The target is a lipocalin-like protein from Anseongella ginsenosidimutans: MLKFLMIAFMVTVFTSQGQAQEKNWTGTWQYSAPSADYPYQNGKIIFSGEEKELKVVLETNGRKIEARNIKAAKNQVSFDLTIEGELIKVSLQVKDKKLTGTASYSGGEIALSGKRPA

The starting binder is a 116-residue nanobody (VHH): EVQLVESGGGLVQAGGSLRLSCAASGSISSILMEGWYRQAPGKQRVVVASINSDGSITYSNSVKGRFTISRDNAKNTVYLQMNSLKPEDTAVYYCWLADDDIDFYWGQGTQVTVSS

Backbone model:
């Protein structure tokens, strides 16, 4: 957590372990991936929990698919999904409350975008 | 509504170059992501190159070092410079755009054929 001292002027600030990490990806996103197979073209991606127990769930067409191998940073998150026996690697960037990235499978990559729910 | 029109496709010999253009028109809100897909005969449409709203660029491994994506914001036009073309690059190339409401738009496609 970054500490900002307003009371003691001229005090050298020792940055304790930097700023609190901004978690731009946390919460619920609506996503669109029009090149994905039905029914995975639209739905939600839900990020919950904390670093040691970060949970990512893809929710589409009444299905919930839990991700594995989750890696998160300030504005980036990646994870793996298993969909109908196939491994899908998802790599996402978050900026200005928008989500962009790709889902990679055996045939190549498809584009994915997302926004916060209304 | 947004309309996308591709141009620049054609027939070229292996080792040659082509430059594709994609002009966007209509009611264009903030662009979240845009780029190029291609679809080879009998295969699924897959990403070739993309530009995010922050300017970061991603290429598929099959085209890295040979293809360059760029954008001219004044013209609302995205380009794909394709160098060192291979027969495997033969496909219909589509430009695409995702707006900040995550609506996705496609062009009609332009054929690129690379002869050996």
């Amino acid at each position: 957590m970054l500490k900002f001292l307003m009371i003691a002027f001229m005090v050298t600030v020792f940055t304790s372990q930097g700023q609190a990490q901004e978690k731009n990806w946390t919460g619920t996103w609506q996503y669109s991936a029009p090149s994905a197979d039905y029914p995975y073209q639209n739905g939600k991606i839900i990020f919950s929990g904390e670093e040691k127990e970060l949970k990512v769930v893809l929710e589409t067409n009444g299905r919930k698919i839990e991700a594995r191998n989750i890696k998160a940073a300030k504005n980036q998150v990646s994870f793996d999904l298993t969909i109908e026996g196939e491994l899908i690697k998802v790599s996402l960037q978050v900026k200005d409350k928008k989500l962009t990235g790709t889902a990679s499978y055996s045939g190549g990559e498809i584009a994915l975008s997302g926004k916060r729910p209304a | 509504e947004v309309q996308l029109v591709e141009s620049g496709g054609g027939l070229v010999q292996a080792g040659g170059s082509l430059r594709l253009s994609c002009a966007a028109s209509g009611s264009i809100s903030s662009i979240l992501m845009e780029g190029w897909y291609r679809q080879a005969p009998g295969k699924q449409r897959v990403v070739v190159a993309s530009i995010n709203s922050d300017g970061s660029i991603t290429y598929s491994n099959s085209v890295k070092g040979r293809f360059t994506i760029s954008r001219d914001n004044a013209k609302n036009t995205v380009y794909l410079q394709m160098n060192s073309l291979k027969p495997e690059d033969t496909a219909v190339y589509y430009c695409w755009l995702a707006d900040d409401d995550i609506d996705f738009y496609w062009g009609q496609g332009t054929q690129v054929t690379v002869s050996s």

The site is mostly strand surface, covering target residues 30 to 32 and much of 93 to 115, plus loop residues such as Pro34 and Ser35. Numbering runs sequentially along each chain and follows no antibody scheme. The nanobody's CDR1 rests on target Lys98 and Thr100, CDR2 meets Gln93, Lys95 and Thr100, and CDR3 reaches across the strands bearing Tyr31 and Gly114. Its framework also takes part, with Val47 making a backbone hydrogen bond to target Glu109. Nothing here is measured in a lab: the structures are computed, and each effect is judged from the predicted interface.

The first candidate puts valine in place of Ile102 in CDR3, and for the modelled complex this is a strongly affinity-reducing change. The isoleucine lies across two target strands, touching Gln30, Tyr31 and Ser32 on one and Ser113, Gly114 and Lys115 on the other. With valine, no reliable binding pose emerges. Valine keeps the branching but is a carbon smaller, so it may lack the reach to cover this patch.

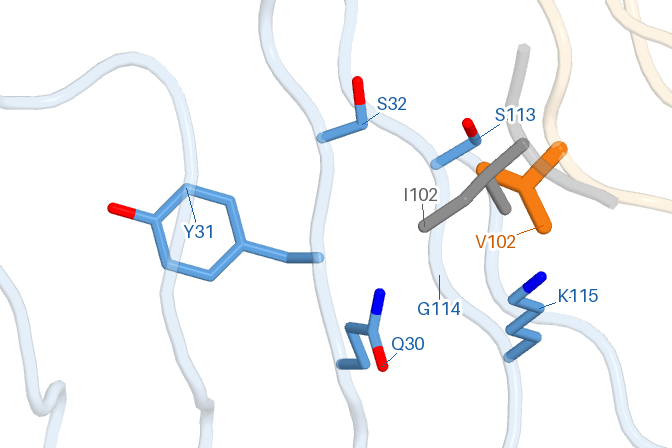
Valine (orange) in place of binder Ile102 (gray), with target Gln30, Tyr31, Ser32, Ser113, Gly114 and Lys115 in blue. Dashes in these pictures mark polar contacts in a single prediction; the text counts only contacts that most of the models share.

Leucine in place of Ile102 appears inconsequential for predicted binding. It covers the same target residues as isoleucine, and binder Asn52 picks up some packing against target Thr100. Size and hydrophobicity seem to matter more than where the side chain branches. A tie does not replace the current lead, which is still the starting design.

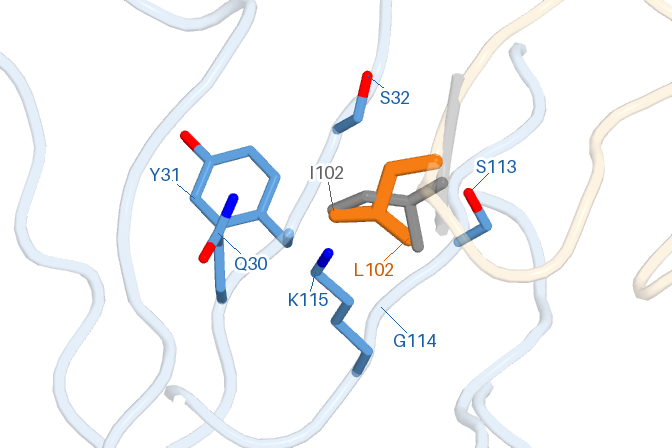
Leucine in place of binder Ile102, beside target Gln30 to Ser32 and Ser113 to Lys115.

With tyrosine in place of Ile102, the nanobody is predicted to perform far worse than the current lead. It can no longer be placed on the target with confidence, so there are no new contacts to interpret. Plausibly, a long, rigid ring cannot settle against the strands as the compact isoleucine does.

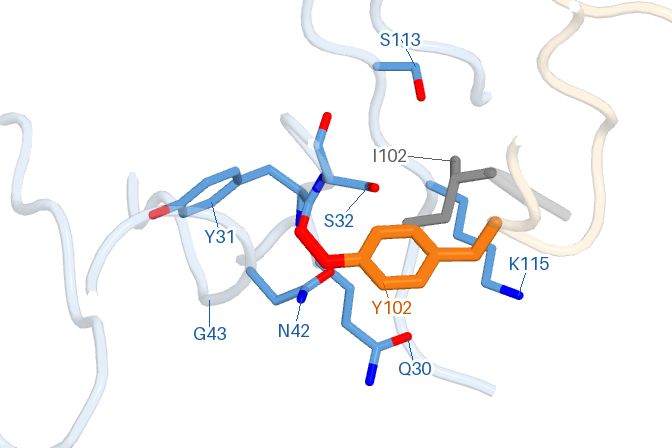
Tyrosine in place of binder Ile102, with target Gln30, Tyr31, Ser32, Asn42, Gly43, Ser113 and Lys115.

Phenylalanine in place of Thr58, in CDR2, is computed to be an affinity-enhancing change. The threonine has no consistent contact with the target, whereas the ring lies against target Thr102 and Glu109. Nearby, binder Ser60 gains a hydrogen bond to Glu109. Even polar residues offer carbon surface to pack on, and the larger side chain probably succeeds by reaching it. This candidate becomes the current lead.

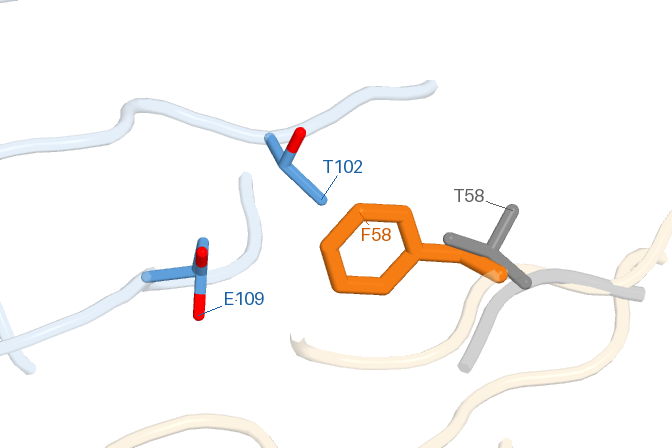
Phenylalanine in place of binder Thr58, with target Thr102 and Glu109.

Aspartate in place of Leu32, in CDR1, appears highly detrimental to modelled binding. The leucine rests against target Lys98 and Thr100, and the variant has no dependable pose. An acid near a lysine can look attractive, but a short carboxylate may have to shed water here without reaching a good salt bridge geometry. The mutation is dropped.

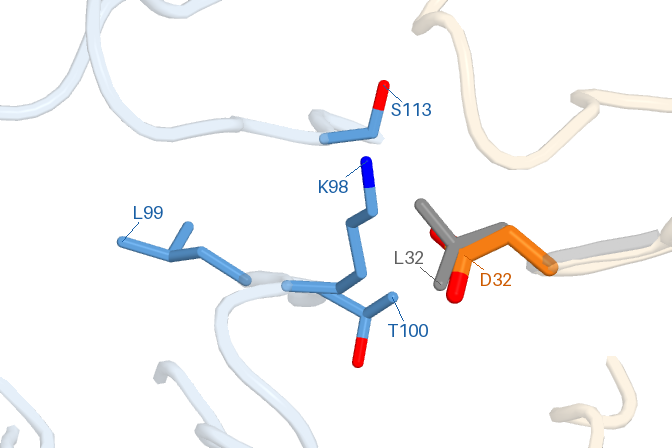
Aspartate in place of binder Leu32, laid onto the earlier design's pose, with target Lys98, Leu99, Thr100 and Ser113.

The candidate with leucine in place of Phe104, in CDR3, fares far worse in the prediction than the current lead. In that lead, the ring touches target Ser32, Pro34 and Ser113, while with leucine the whole arrangement becomes uncertain. Aromatic faces pack well on proline, which suggests that hydrophobicity alone is not enough at this position.

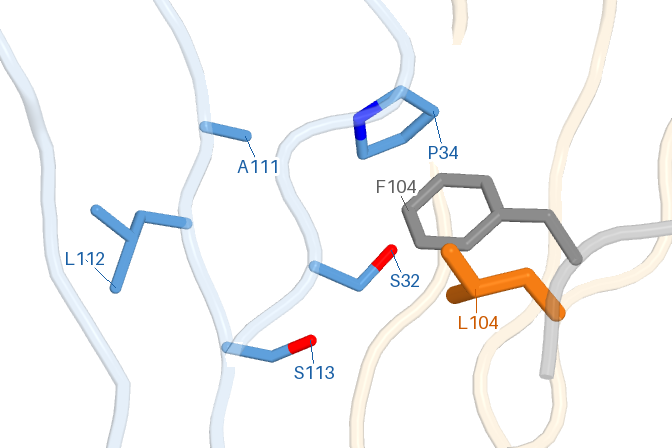
Leucine in place of binder Phe104, with target Ser32, Pro34, Ala111, Leu112 and Ser113.

Tryptophan in place of Phe104 is an affinity-enhancing change in the computed complex. The indole gives up target Ser32 but keeps Pro34 and Ser113, extends to Ala111 and Leu112, and forms a hydrogen bond with Ser113. A broader ring that also carries a hydrogen bond donor seems well matched to this partly polar patch. The current lead now carries both Phe58 and Trp104.

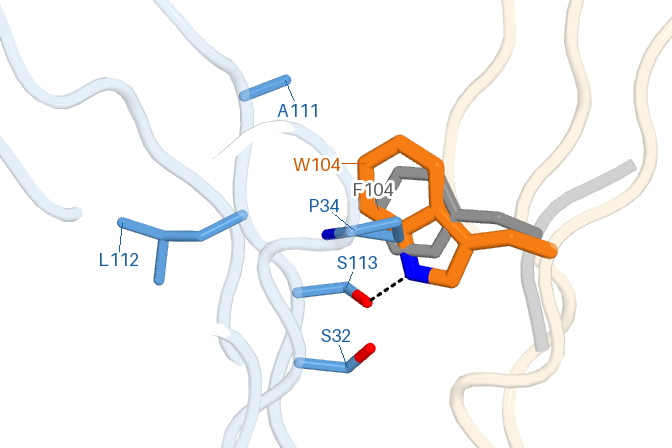
Tryptophan in place of binder Phe104, with target Ser32, Pro34, Ala111, Leu112 and Ser113.

Methionine in place of Trp104 looks severely detrimental to predicted binding. Where tryptophan spans target Pro34 and Ala111 to Ser113, methionine yields no trustworthy complex. It is flexible and has neither a flat face nor a side-chain donor. Taken with the leucine result, this points to a need for an aromatic ring, and Trp104 stays.

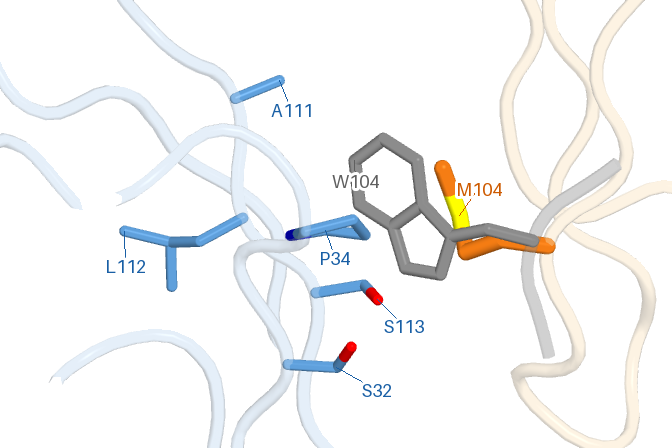
Methionine in place of binder Trp104, laid onto the earlier design's pose, with target Ser32, Pro34 and Ala111 to Ser113.

With asparagine in place of Asp101, in CDR3, the binder is expected to perform on par with the current lead. The salt bridge to target Lys115 becomes a hydrogen bond to the same residue. A neutral polar partner apparently serves this lysine about as well as a charged one. Asp101 is retained.

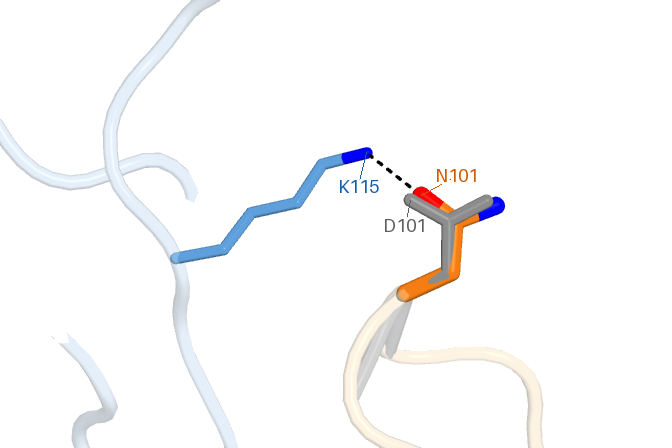
Asparagine in place of binder Asp101, with target Lys115.

Glutamine in place of Met33, in CDR1, is modelled as an affinity-neutral change. Both side chains lie against target Thr100, although binder Trp104 loses its packing on target Ser113 in the variant. Glutamine is about as long as methionine, which may be all this contact requires. The mutation is not carried forward.

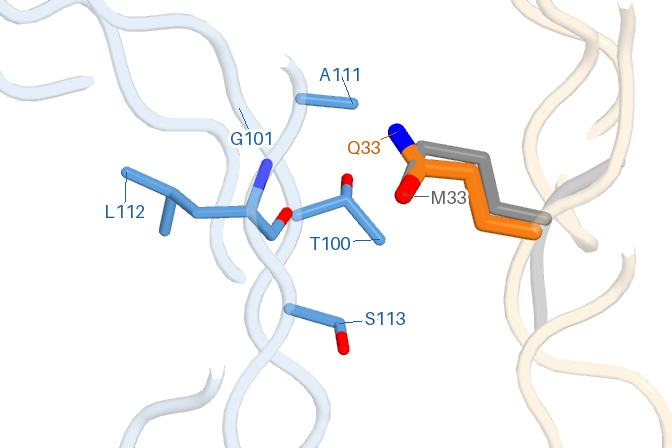
Glutamine in place of binder Met33, with target Thr100, Gly101, Ala111, Leu112 and Ser113.

Aspartate in place of Phe58 appears detrimental to computed binding. The ring's packing on target Thr102 and Glu109 disappears, and a negative charge now sits close to that glutamate. Binder Ser60 also loses its hydrogen bond to Glu109. Lost packing and charge repulsion probably both contribute, and a new contact between binder Trp106 and target Pro34 does not make up for them.

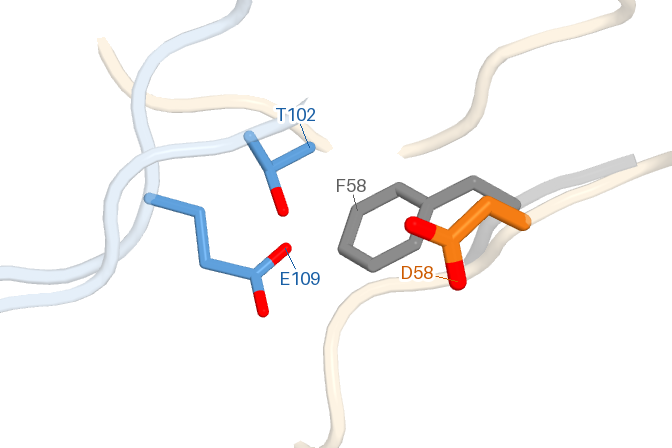
Aspartate in place of binder Phe58, with target Thr102 and Glu109.

The candidate with glutamine in place of Ala98, in CDR3, is predicted to do far worse than the current lead. Alanine only grazes target Ser113, while glutamine hydrogen bonds to it, and contacts shift across the interface. Binder Gln44 trades its hydrogen bond with target Asp37 for one with the Ser35 backbone. Binder Asp54 gains packing on target Lys95, and binder Asp101 a backbone hydrogen bond to target Lys115. Meanwhile, binder Asn52 and Ile102 lose their packing on target Thr100 and Gln30, respectively. These exchanges do not clearly explain so large a drop, though the longer side chain may be nudging the nanobody out of position.

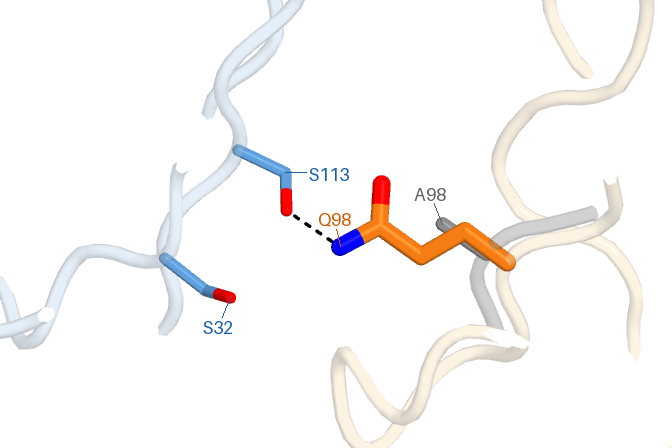
Glutamine in place of binder Ala98, with target Ser32 and Ser113.

Threonine in place of Leu32 is a predicted affinity-enhancing change. The smaller residue still touches target Lys98 but no longer reaches Thr100. The gains show up in CDR2, where binder Ser53 hydrogen bonds to target Lys98 and binder Asp54 forms a salt bridge with target Lys95. Threonine may let that neighbouring loop settle against the lysines, without the charge that aspartate brings to position 32. It joins Phe58 and Trp104 in the current lead.

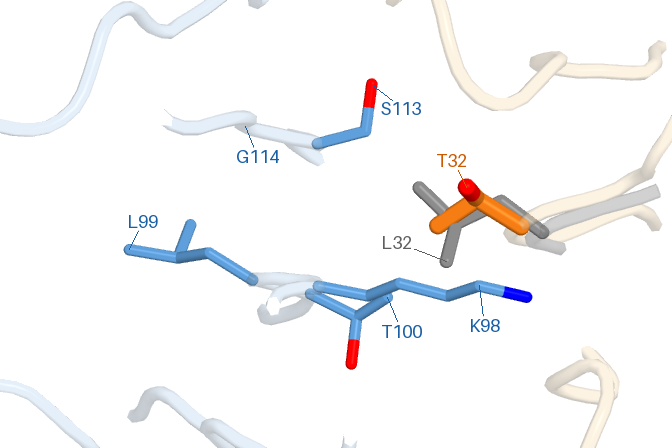
Threonine in place of binder Leu32, with target Lys98, Leu99, Thr100, Ser113 and Gly114.

Serine in place of Ile102 appears very damaging to binding in the prediction. The isoleucine still bridges the target strands around Tyr31 and Gly114, and with serine no convincing pose is found. A small polar side chain presumably leaves that surface uncovered, in line with the valine result.

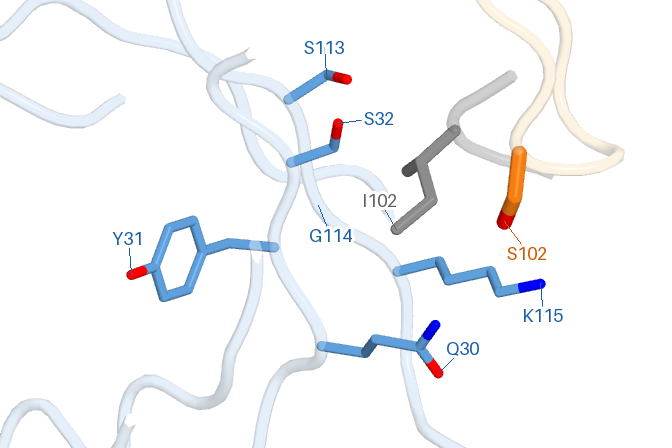
Serine in place of binder Ile102, laid onto the earlier design's pose, with target Gln30 to Ser32 and Ser113 to Lys115.

With serine in place of Ala98, modelled performance is level with the current lead. A glancing contact with target Ser113 becomes a hydrogen bond, and binder Val47 gains packing on target Ala111. Serine and glutamine both bond to Ser113, so their different outcomes likely come down to size. The new bond may only repay the cost of taking a hydroxyl out of water. Ala98 stays.

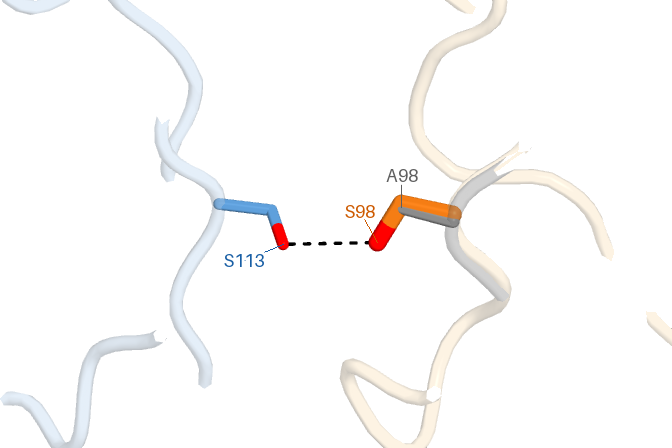
Serine in place of binder Ala98, with target Ser113.

Asparagine in place of Asp101, now tested with Thr32 present, is again an affinity-neutral change in the computed complex. As before, a hydrogen bond to target Lys115 replaces the salt bridge. This supports the idea that the charge is dispensable, and the current lead is unchanged.

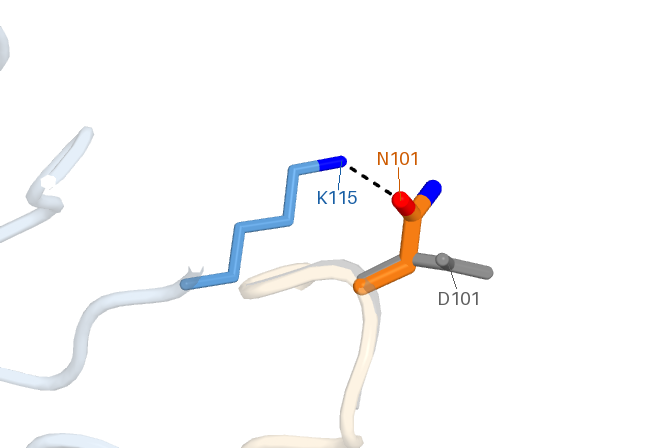
Asparagine in place of binder Asp101, shown beside target Lys115.

Asparagine in place of Ser56, in CDR2, seems to matter little for predicted binding. Either residue only brushes target Gln93, but the surroundings change. Binder Ser53 loses its hydrogen bond to target Lys98, and binder Asp54 loses its hydrogen bond to target Gln93 and its salt bridge to Lys95, ending up near the like-charged Asp96. Binder Val47 gains packing on target Ala111. The contacts do not explain the tie, and they caution against crediting the benefit of Thr32 entirely to those CDR2 bonds. Ser56 is kept.

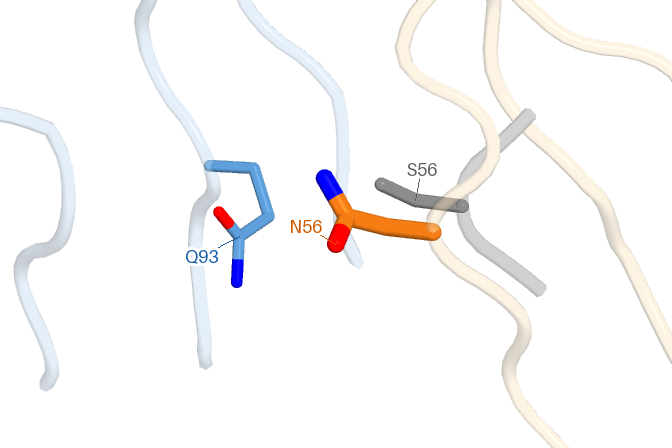
Asparagine in place of binder Ser56, with target Gln93.

The best design overall has threonine in place of Leu32, phenylalanine in place of Thr58 and tryptophan in place of Phe104, and it is predicted to bind far better than the start, with a confidently modelled interface: EVQLVESGGGLVQAGGSLRLSCAASGSISSITMEGWYRQAPGKQRVVVASINSDGSIFYSNSVKGRFTISRDNAKNTVYLQMNSLKPEDTAVYYCWLADDDIDWYWGQGTQVTVSS

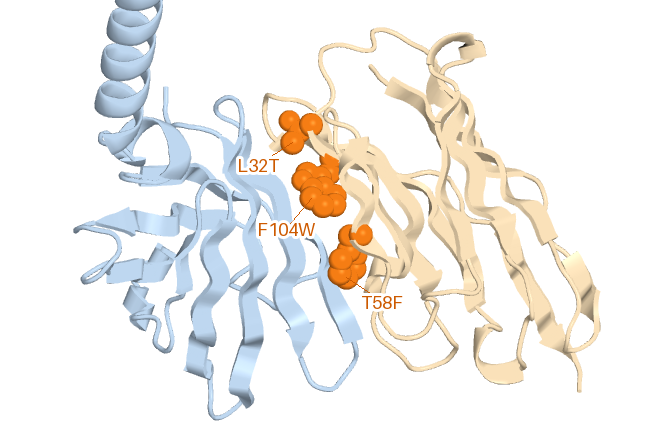
The whole final complex, with the target in pale blue, the binder in pale orange, and binder Thr32, Phe58 and Trp104 as orange spheres.

For this target, the predictions favor well-fitted packing from CDR3 above all. Binder position 102 needs an aliphatic side chain the size of isoleucine or leucine to span the target strands around Tyr31 and Gly114. Position 104 needs an aromatic ring, preferably tryptophan, over target Pro34 and Ala111 to Ser113. Outside CDR3, phenylalanine is favored at binder position 58, against target Thr102 and Glu109, and the small, neutral threonine at position 32, beside target Lys98.

The modelled interface also draws on the framework, though these positions are untested: binder Tyr37 meets target Ser35 and Ala111, binder Gln44 bonds to target Asp37 and Tyr105, and binder Val47 pairs with the target backbone at Glu109. There is some latitude elsewhere in the binder, where glutamine at 33, asparagine at 56 or 101, and serine at 98 each make little predicted difference.

The predictions disfavor valine, serine or tyrosine at binder position 102, nonaromatic replacements at 104, aspartate at 32 or 58, and a side chain as long as glutamine at 98. An added hydrogen bond is not enough by itself to improve predicted binding, so choose first for the size and shape of each patch.